# Substitutions in a minibinder against Thiothrix GFA

The target is the glutathione-dependent formaldehyde-activating protein (GFA) of Thiothrix.

Target sequence: MKGSCFCGSIAFDIAGELPDVYQCHCSECRKTTGAAASAGLILAKENFRWLQGEELIRTFLKDSGFRVHFCGNCGSPVPNPINRFPRFMWVPAGLMDDELPVKVANHVFVASKAAWDDIGGTATQHQDVPDNLSVLVQKVLE

Starting binder, 88 residues: GSIEDLNDENLVTFEVKVLLLGGISDKQWQEIAARIVKEEILKETGKEVELKFLKMDSDYEKLTITLIYEGTIDGKTFYVRVIFNLNQ

The binder's first strand pairs with the target's C-terminal stretch, from Asn132 onward. The following loop meets target Tyr22, Ile42, Phe88 and Val108, the helix lies over target Phe109 and Asp128, and later strands cover target Arg84 and Phe85. All structures and binding changes here come from computer prediction, with nothing measured experimentally.

Each candidate makes substitutions in the parent sequence, the best binder so far. Residues belong to the binder unless marked as the target's.

## Glutamate 9 to asparagine, leucine 11 to phenylalanine, glutamate 15 to isoleucine, serine 58 to threonine

Glu9, Leu11 and Glu15 pair with the target's backbone, Glu9 also forms a salt bridge with target Lys139, and Ser58 hydrogen-bonds to target Arg84. The candidate ranks far lower. It cannot be placed reliably on the target, so contacts offer no explanation.

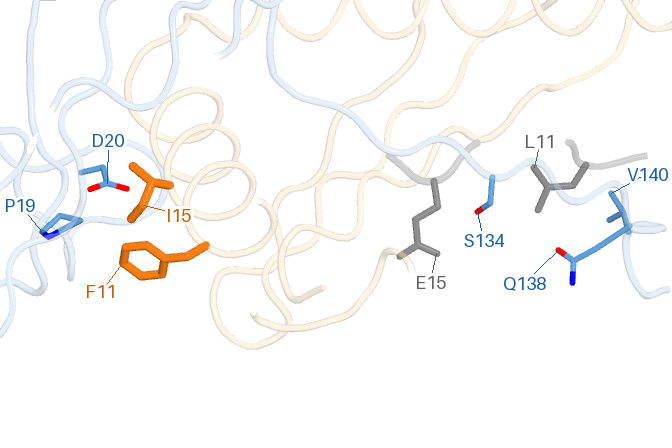
Leucine 11 to phenylalanine and glutamate 15 to isoleucine, overlaid on the parent's pose near target Ser134 and Gln138, with old side chains gray, new ones orange and target residues blue. Only one of the repeated predictions is pictured each time, with dashes for its possible hydrogen bonds; a bond that most other predictions lack is treated as absent in the text.

## Isoleucine 24 to valine

Ile24, in the loop, rests against target Phe109. Predicted binding is essentially unchanged, and the parent sequence stays. Valine keeps the contact, suggesting that the extra carbon is dispensable.

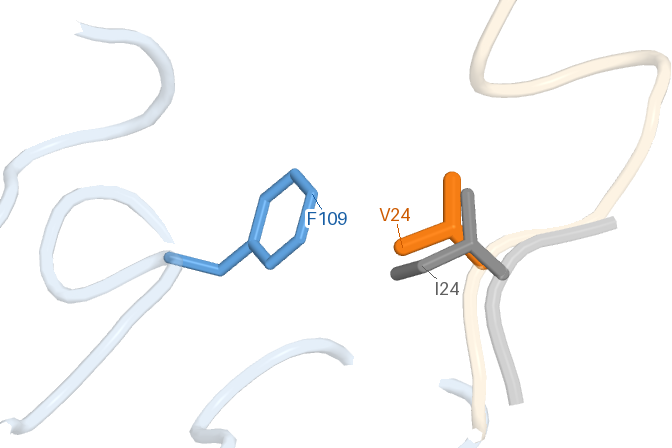
Isoleucine 24 to valine beside target Phe109.

## Isoleucine 24 to valine, isoleucine 32 to valine, tyrosine 60 to glutamate

Both isoleucines touch target Phe109, while Tyr60 lies against target Phe85 and Pro86. This combination is predicted to bind more tightly and becomes the parent sequence. Val32 adds a contact with target Asp128, and Glu60 adds hydrogen bonds to target Arg87. Either could contribute, whereas Val24 alone makes little difference.

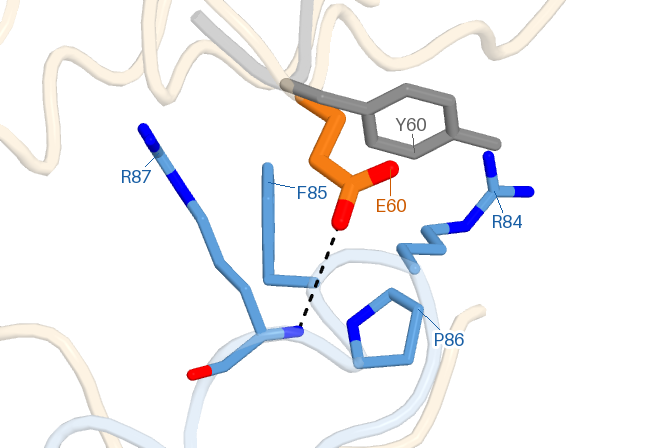
Tyrosine 60 to glutamate near target Phe85, Pro86 and Arg87.

## Glutamate 9 to aspartate, threonine 13 to leucine, lysine 62 to glutamate, isoleucine 65 to methionine

Glu9 now grazes target Lys139, Thr13 pairs with target Leu136, Lys62 has no lasting partner, and Ile65 touches target Phe85. Together the substitutions are predicted to stabilize the complex, and all are carried forward. Leu13 both pairs with and packs against target Val137, while Met65 stays on target Phe85. Added hydrophobic contact between the strands may help, although no substitution is isolated.

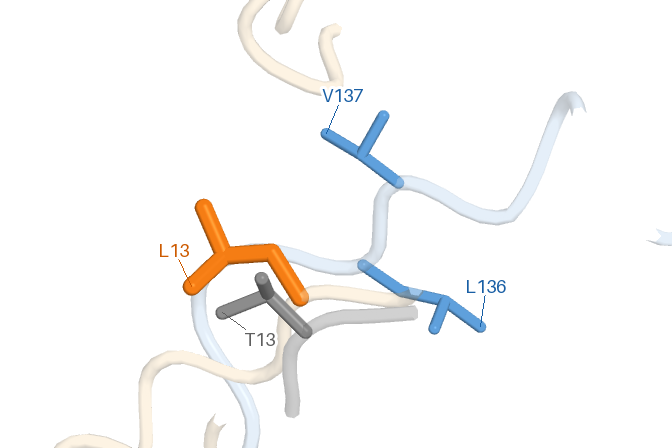
Threonine 13 to leucine beside target Leu136 and Val137.

## Leucine 13 to serine, leucine 21 to phenylalanine, valine 32 to isoleucine, arginine 35 to glutamine

Leu13 meets target Val137, Leu21 target Tyr22, and Val32 target Phe109. Arg35 forms salt bridges with target Asp128 and Asp131. Predicted binding is much weaker. Gln35 has no persistent contact, while the other three keep most partners. Losing the positive charge beside two aspartates is a plausible cause among several.

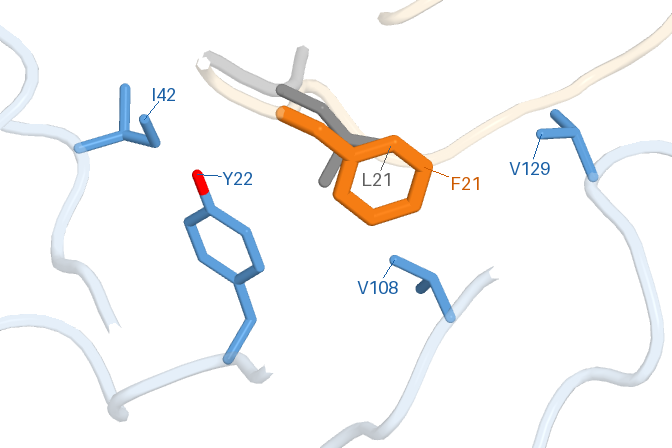
Leucine 21 to phenylalanine among target Tyr22, Val108 and Val129.

## Valine 12 to leucine

Val12, on the first strand, touches target Gln138 and Leu141. The candidate ranks about level and is not kept. Leucine retains only the first contact, so the second seems to matter little here.

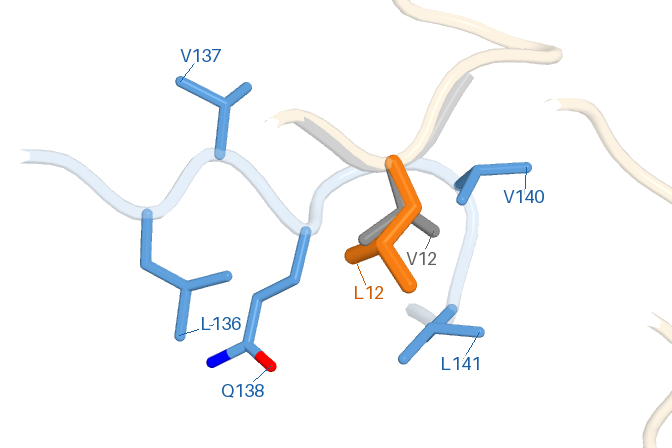
Valine 12 to leucine near target Gln138 and Leu141.

## Leucine 21 to isoleucine

Leu21 sits among target Tyr22, Val108 and Val129. This substitution is predicted to destabilize the complex. Isoleucine loses target Val129, and the strand pairing shifts. Since the two side chains are isomers, shape is the likely issue: isoleucine branches closer to the backbone.

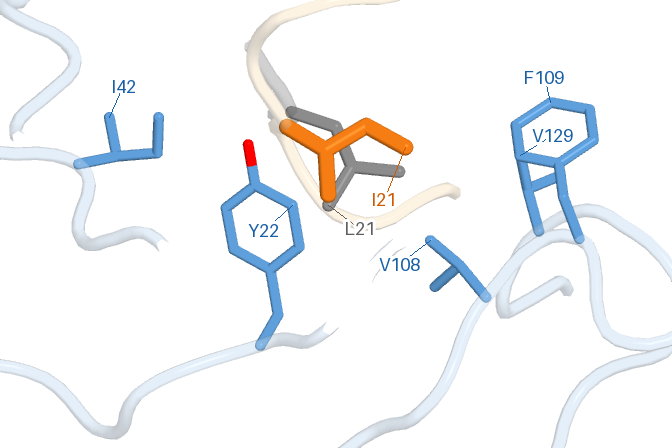
Leucine 21 to isoleucine among target Tyr22, Val108 and Val129.

## Leucine 63 to phenylalanine

Leu63, on the third strand, contacts target Phe85, Arg87 and Phe88. The ranking hardly moves, and leucine stays. Phe63 still meets both aromatic rings, which apparently accept either hydrophobic partner.

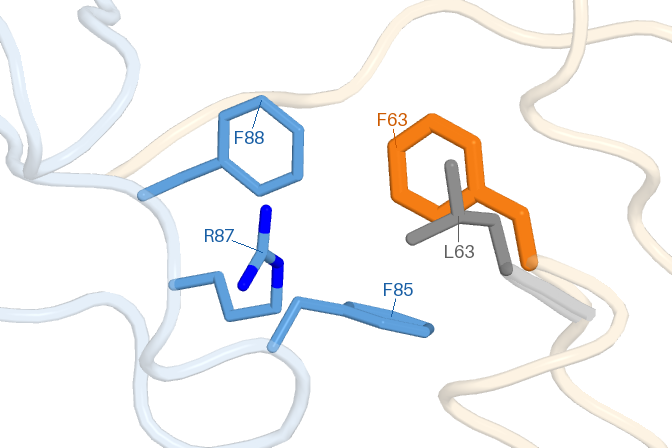
Leucine 63 to phenylalanine beside target Phe85, Arg87 and Phe88.

## Lysine 17 to leucine, isoleucine 36 to phenylalanine, methionine 56 to asparagine

Lys17 pairs with the backbone of target Asn132, Ile36 touches target Asp131, and Met56 lies along target Arg84. The candidate ranks far below the parent sequence. No dependable arrangement of the complex emerges, leaving the cause unresolved.

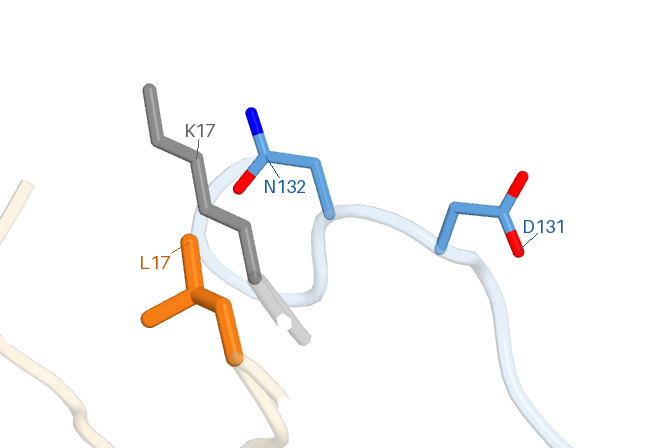
Lysine 17 to leucine near target Asp131 and Asn132.

## Valine 24 to methionine

Val24 contacts target Phe109. With methionine, the binder is predicted to bind more weakly. The longer chain also reaches target Val129, but Leu13 loses its backbone bond to target Val137. Extra length in the loop may disturb the strand's fit.

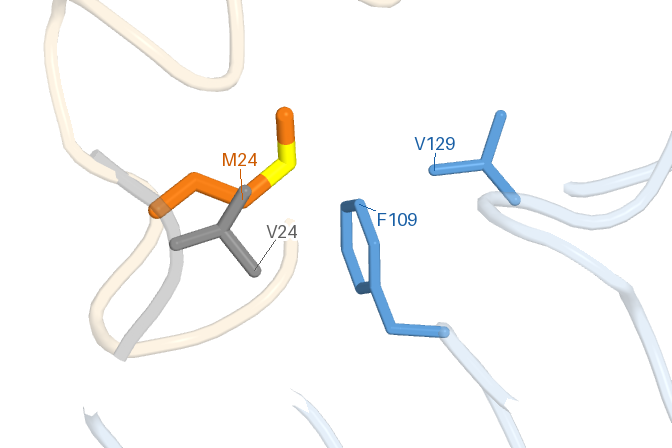
Valine 24 to methionine near target Phe109 and Val129.

## Glutamate 4 to aspartate, leucine 19 to tryptophan, methionine 56 to leucine, leucine 63 to glutamate

Glu4 has no regular partner, Leu19 touches target Pro130, Met56 target Arg84, and Leu63 target Phe85, Arg87 and Phe88. The set is predicted to destabilize the complex severely. Glu63 gains a salt bridge with target Arg87 but leaves target Phe85. A charge beside aromatic rings may be costly, though bulky Trp19 could also contribute.

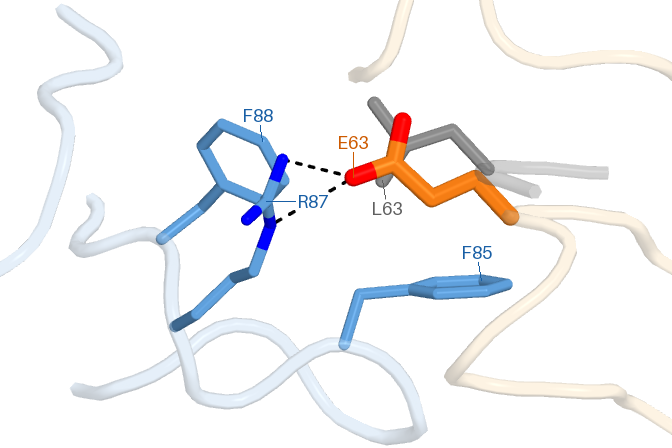
Leucine 63 to glutamate beside target Phe85, Arg87 and Phe88.

## Aspartate 5 to glutamate, glutamate 44 to leucine, aspartate 57 to asparagine

The aspartates make little or no contact, whereas Glu44, on the helix, touches target Leu136 and hydrogen-bonds to target Gln138. This candidate ranks lower. Leu44 meets target Val135 instead, and its side chain cannot hydrogen-bond, which may explain part of the decline.

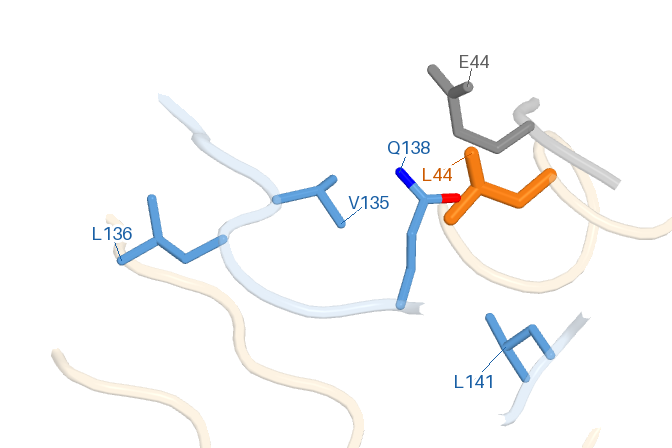
Glutamate 44 to leucine near target Val135, Leu136 and Gln138.

## Glutamate 15 to methionine, leucine 21 to phenylalanine, glutamine 28 to tyrosine, leucine 86 to isoleucine

Glu15 pairs with target Ser134 and Val135, Leu21 sits by target Tyr22, Gln28 by target Phe109, and Leu86 by target Phe85. Much weaker binding is predicted. The binder shifts: Tyr28 reaches target Cys26, Ser27 and Glu28, while Met15 and Phe21 disengage. The new contacts apparently cannot replace those of the strand and loop.

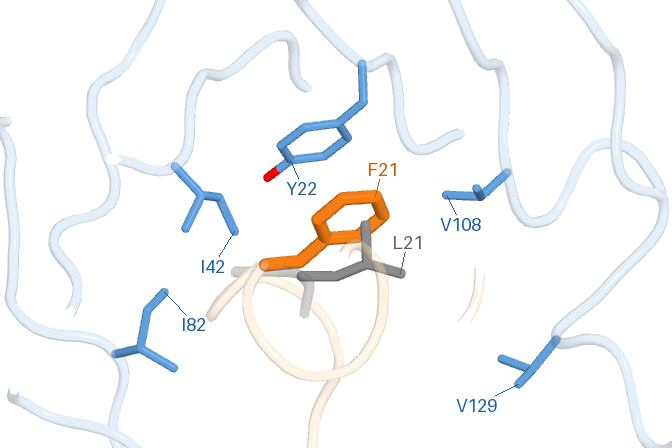
Leucine 21 to phenylalanine with target Tyr22, Val108 and Val129.

## Phenylalanine 14 to leucine, valine 24 to leucine, isoleucine 36 to methionine

Phe14 lies against target Leu133 and Leu136, Val24 against target Phe109, and Ile36 against target Asp131. The candidate ranks lower. All three positions keep their partners, so their contacts do not explain the result.

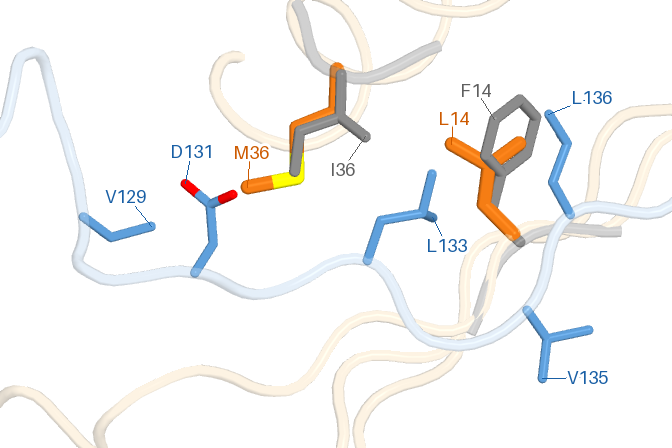
Phenylalanine 14 to leucine and isoleucine 36 to methionine near target Asp131, Leu133 and Leu136.

## Glutamate 15 to lysine, glutamine 28 to valine, glutamate 44 to glutamine, glutamate 60 to isoleucine

Glu15 pairs with target Ser134 and Val135, Gln28 touches target Phe109, Glu44 bonds to target Gln138, and Glu60 meets target Phe85 and Pro86. The changes are predicted to destabilize the complex greatly. Lys15 keeps only target Ser134, Gln44 disengages, and Ile60 merely brushes the target. Several losses may be adding up.

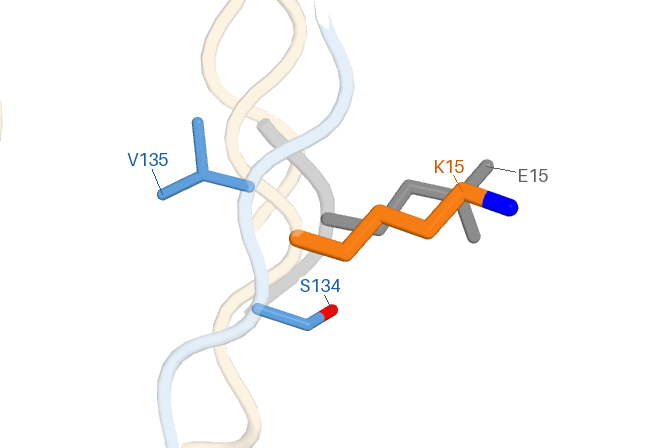
Glutamate 15 to lysine beside target Ser134 and Val135.

## Valine 18 to threonine

Val18, just past the first strand, touches target Asp131. The candidate is predicted to bind more tightly and becomes the parent sequence. Thr18 hydrogen-bonds to the backbone of target Pro130, and Leu13 gains pairing with target Leu136. Threonine resembles valine in shape but carries a hydroxyl, which probably suits this polar backbone edge.

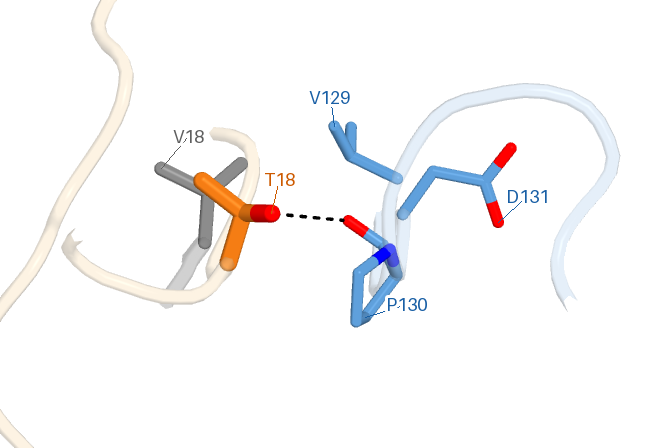
Valine 18 to threonine near target Pro130 and Asp131.

## Isoleucine 73 to leucine

Ile73 makes only glancing contact with target Leu141. Predicted binding stays about the same, and isoleucine is retained. Leucine is equally peripheral, which likely explains the indifference.

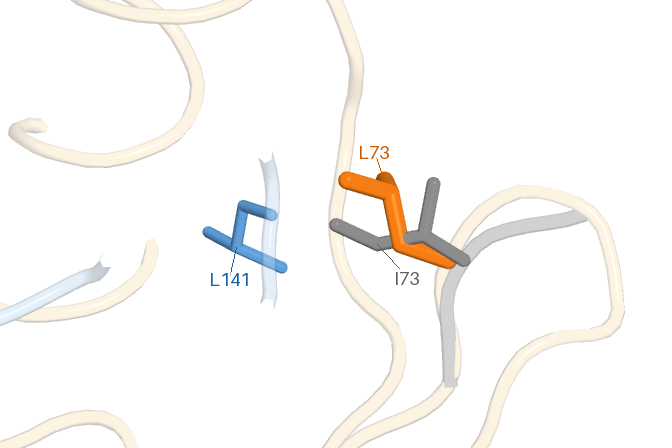
Isoleucine 73 to leucine near target Leu141.

## Glutamate 15 to glutamine, leucine 20 to asparagine, serine 58 to threonine

Glu15 pairs with target Ser134, Leu20 nestles among target Ile42, Phe85 and Phe88, and Ser58 bonds to target Arg84. This candidate ranks far lower. Gln15 and Thr58 preserve those bonds, but Asn20 loses both rings. A polar amide in a hydrophobic cluster is the leading suspect, though it is not tested alone.

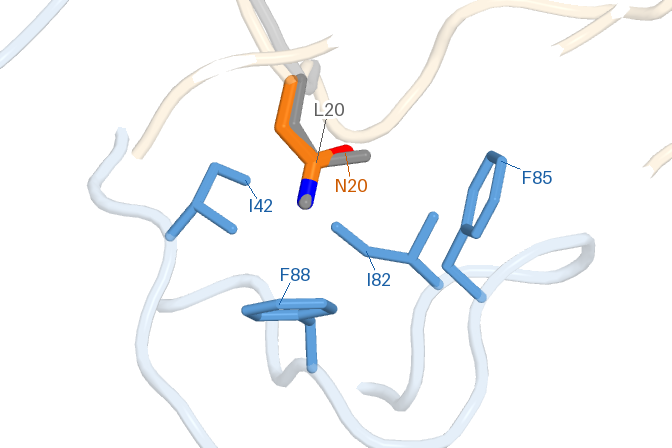
Leucine 20 to asparagine among target Ile42, Phe85 and Phe88.

## Phenylalanine 14 to tyrosine, glutamate 15 to lysine, lysine 17 to histidine, glutamate 60 to isoleucine

Phe14 touches target Leu133 and Val135, Glu15 and Lys17 pair with the target strand, and Glu60 bonds to target Arg87. The candidate ranks about equal and is not adopted. Backbone pairing survives, and Tyr14 and Glu44 gain hydrogen bonds to target Gln138. Lys15 and Ile60 are thus tolerated here, so their earlier poor showing probably depends on the surrounding sequence.

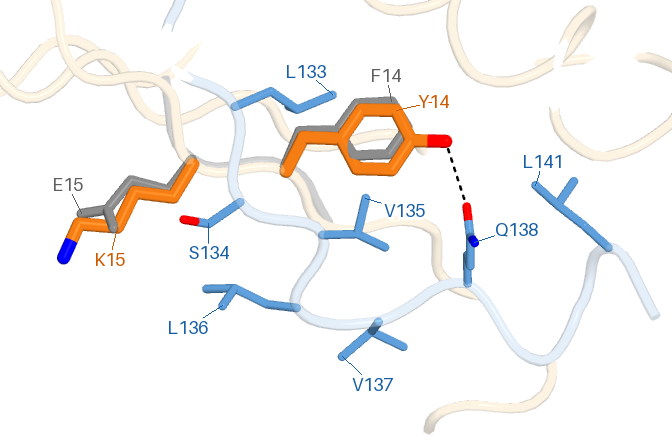
Phenylalanine 14 to tyrosine and glutamate 15 to lysine near target Leu133, Ser134, Val135 and Gln138.

## The final design and what the target wants

The best design is the candidate that introduces Thr18. It also carries Asp9, Leu13, Val24, Val32, Glu60, Glu62 and Met65, and it ranks far higher than the start, with a confidently predicted interface.

Final sequence: GSIEDLNDDNLVLFEVKTLLLGGVSDKQWQEVAARIVKEEILKETGKEVELKFLKMDSDEEELTMTLIYEGTIDGKTFYVRVIFNLNQ

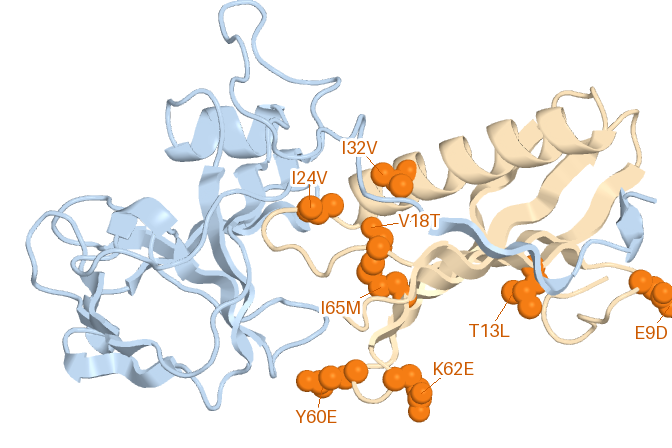
The final complex, with the target pale blue, the binder pale orange and side chains changed from the start as orange spheres.

The predictions favor a binder strand that pairs with the target's C-terminal stretch through positions 13, 15 and 17, with hydrophobic packing from 13 and 14 and a small hydrogen-bonding side chain at 18. In the loop, they favor leucines at 20 and 21 and valine or isoleucine at 24. With less certainty, because the evidence comes largely from combined substitutions, they favor Arg35 facing the target's aspartates, Glu44 near target Gln138, and hydrophobic residues at 63 and 65 against target Phe85.

The single substitutions argue against isoleucine at 21 and methionine at 24. The combinations caution against a polar residue at 20, phenylalanine at 21, a neutral residue at 35 and a negative charge at 63.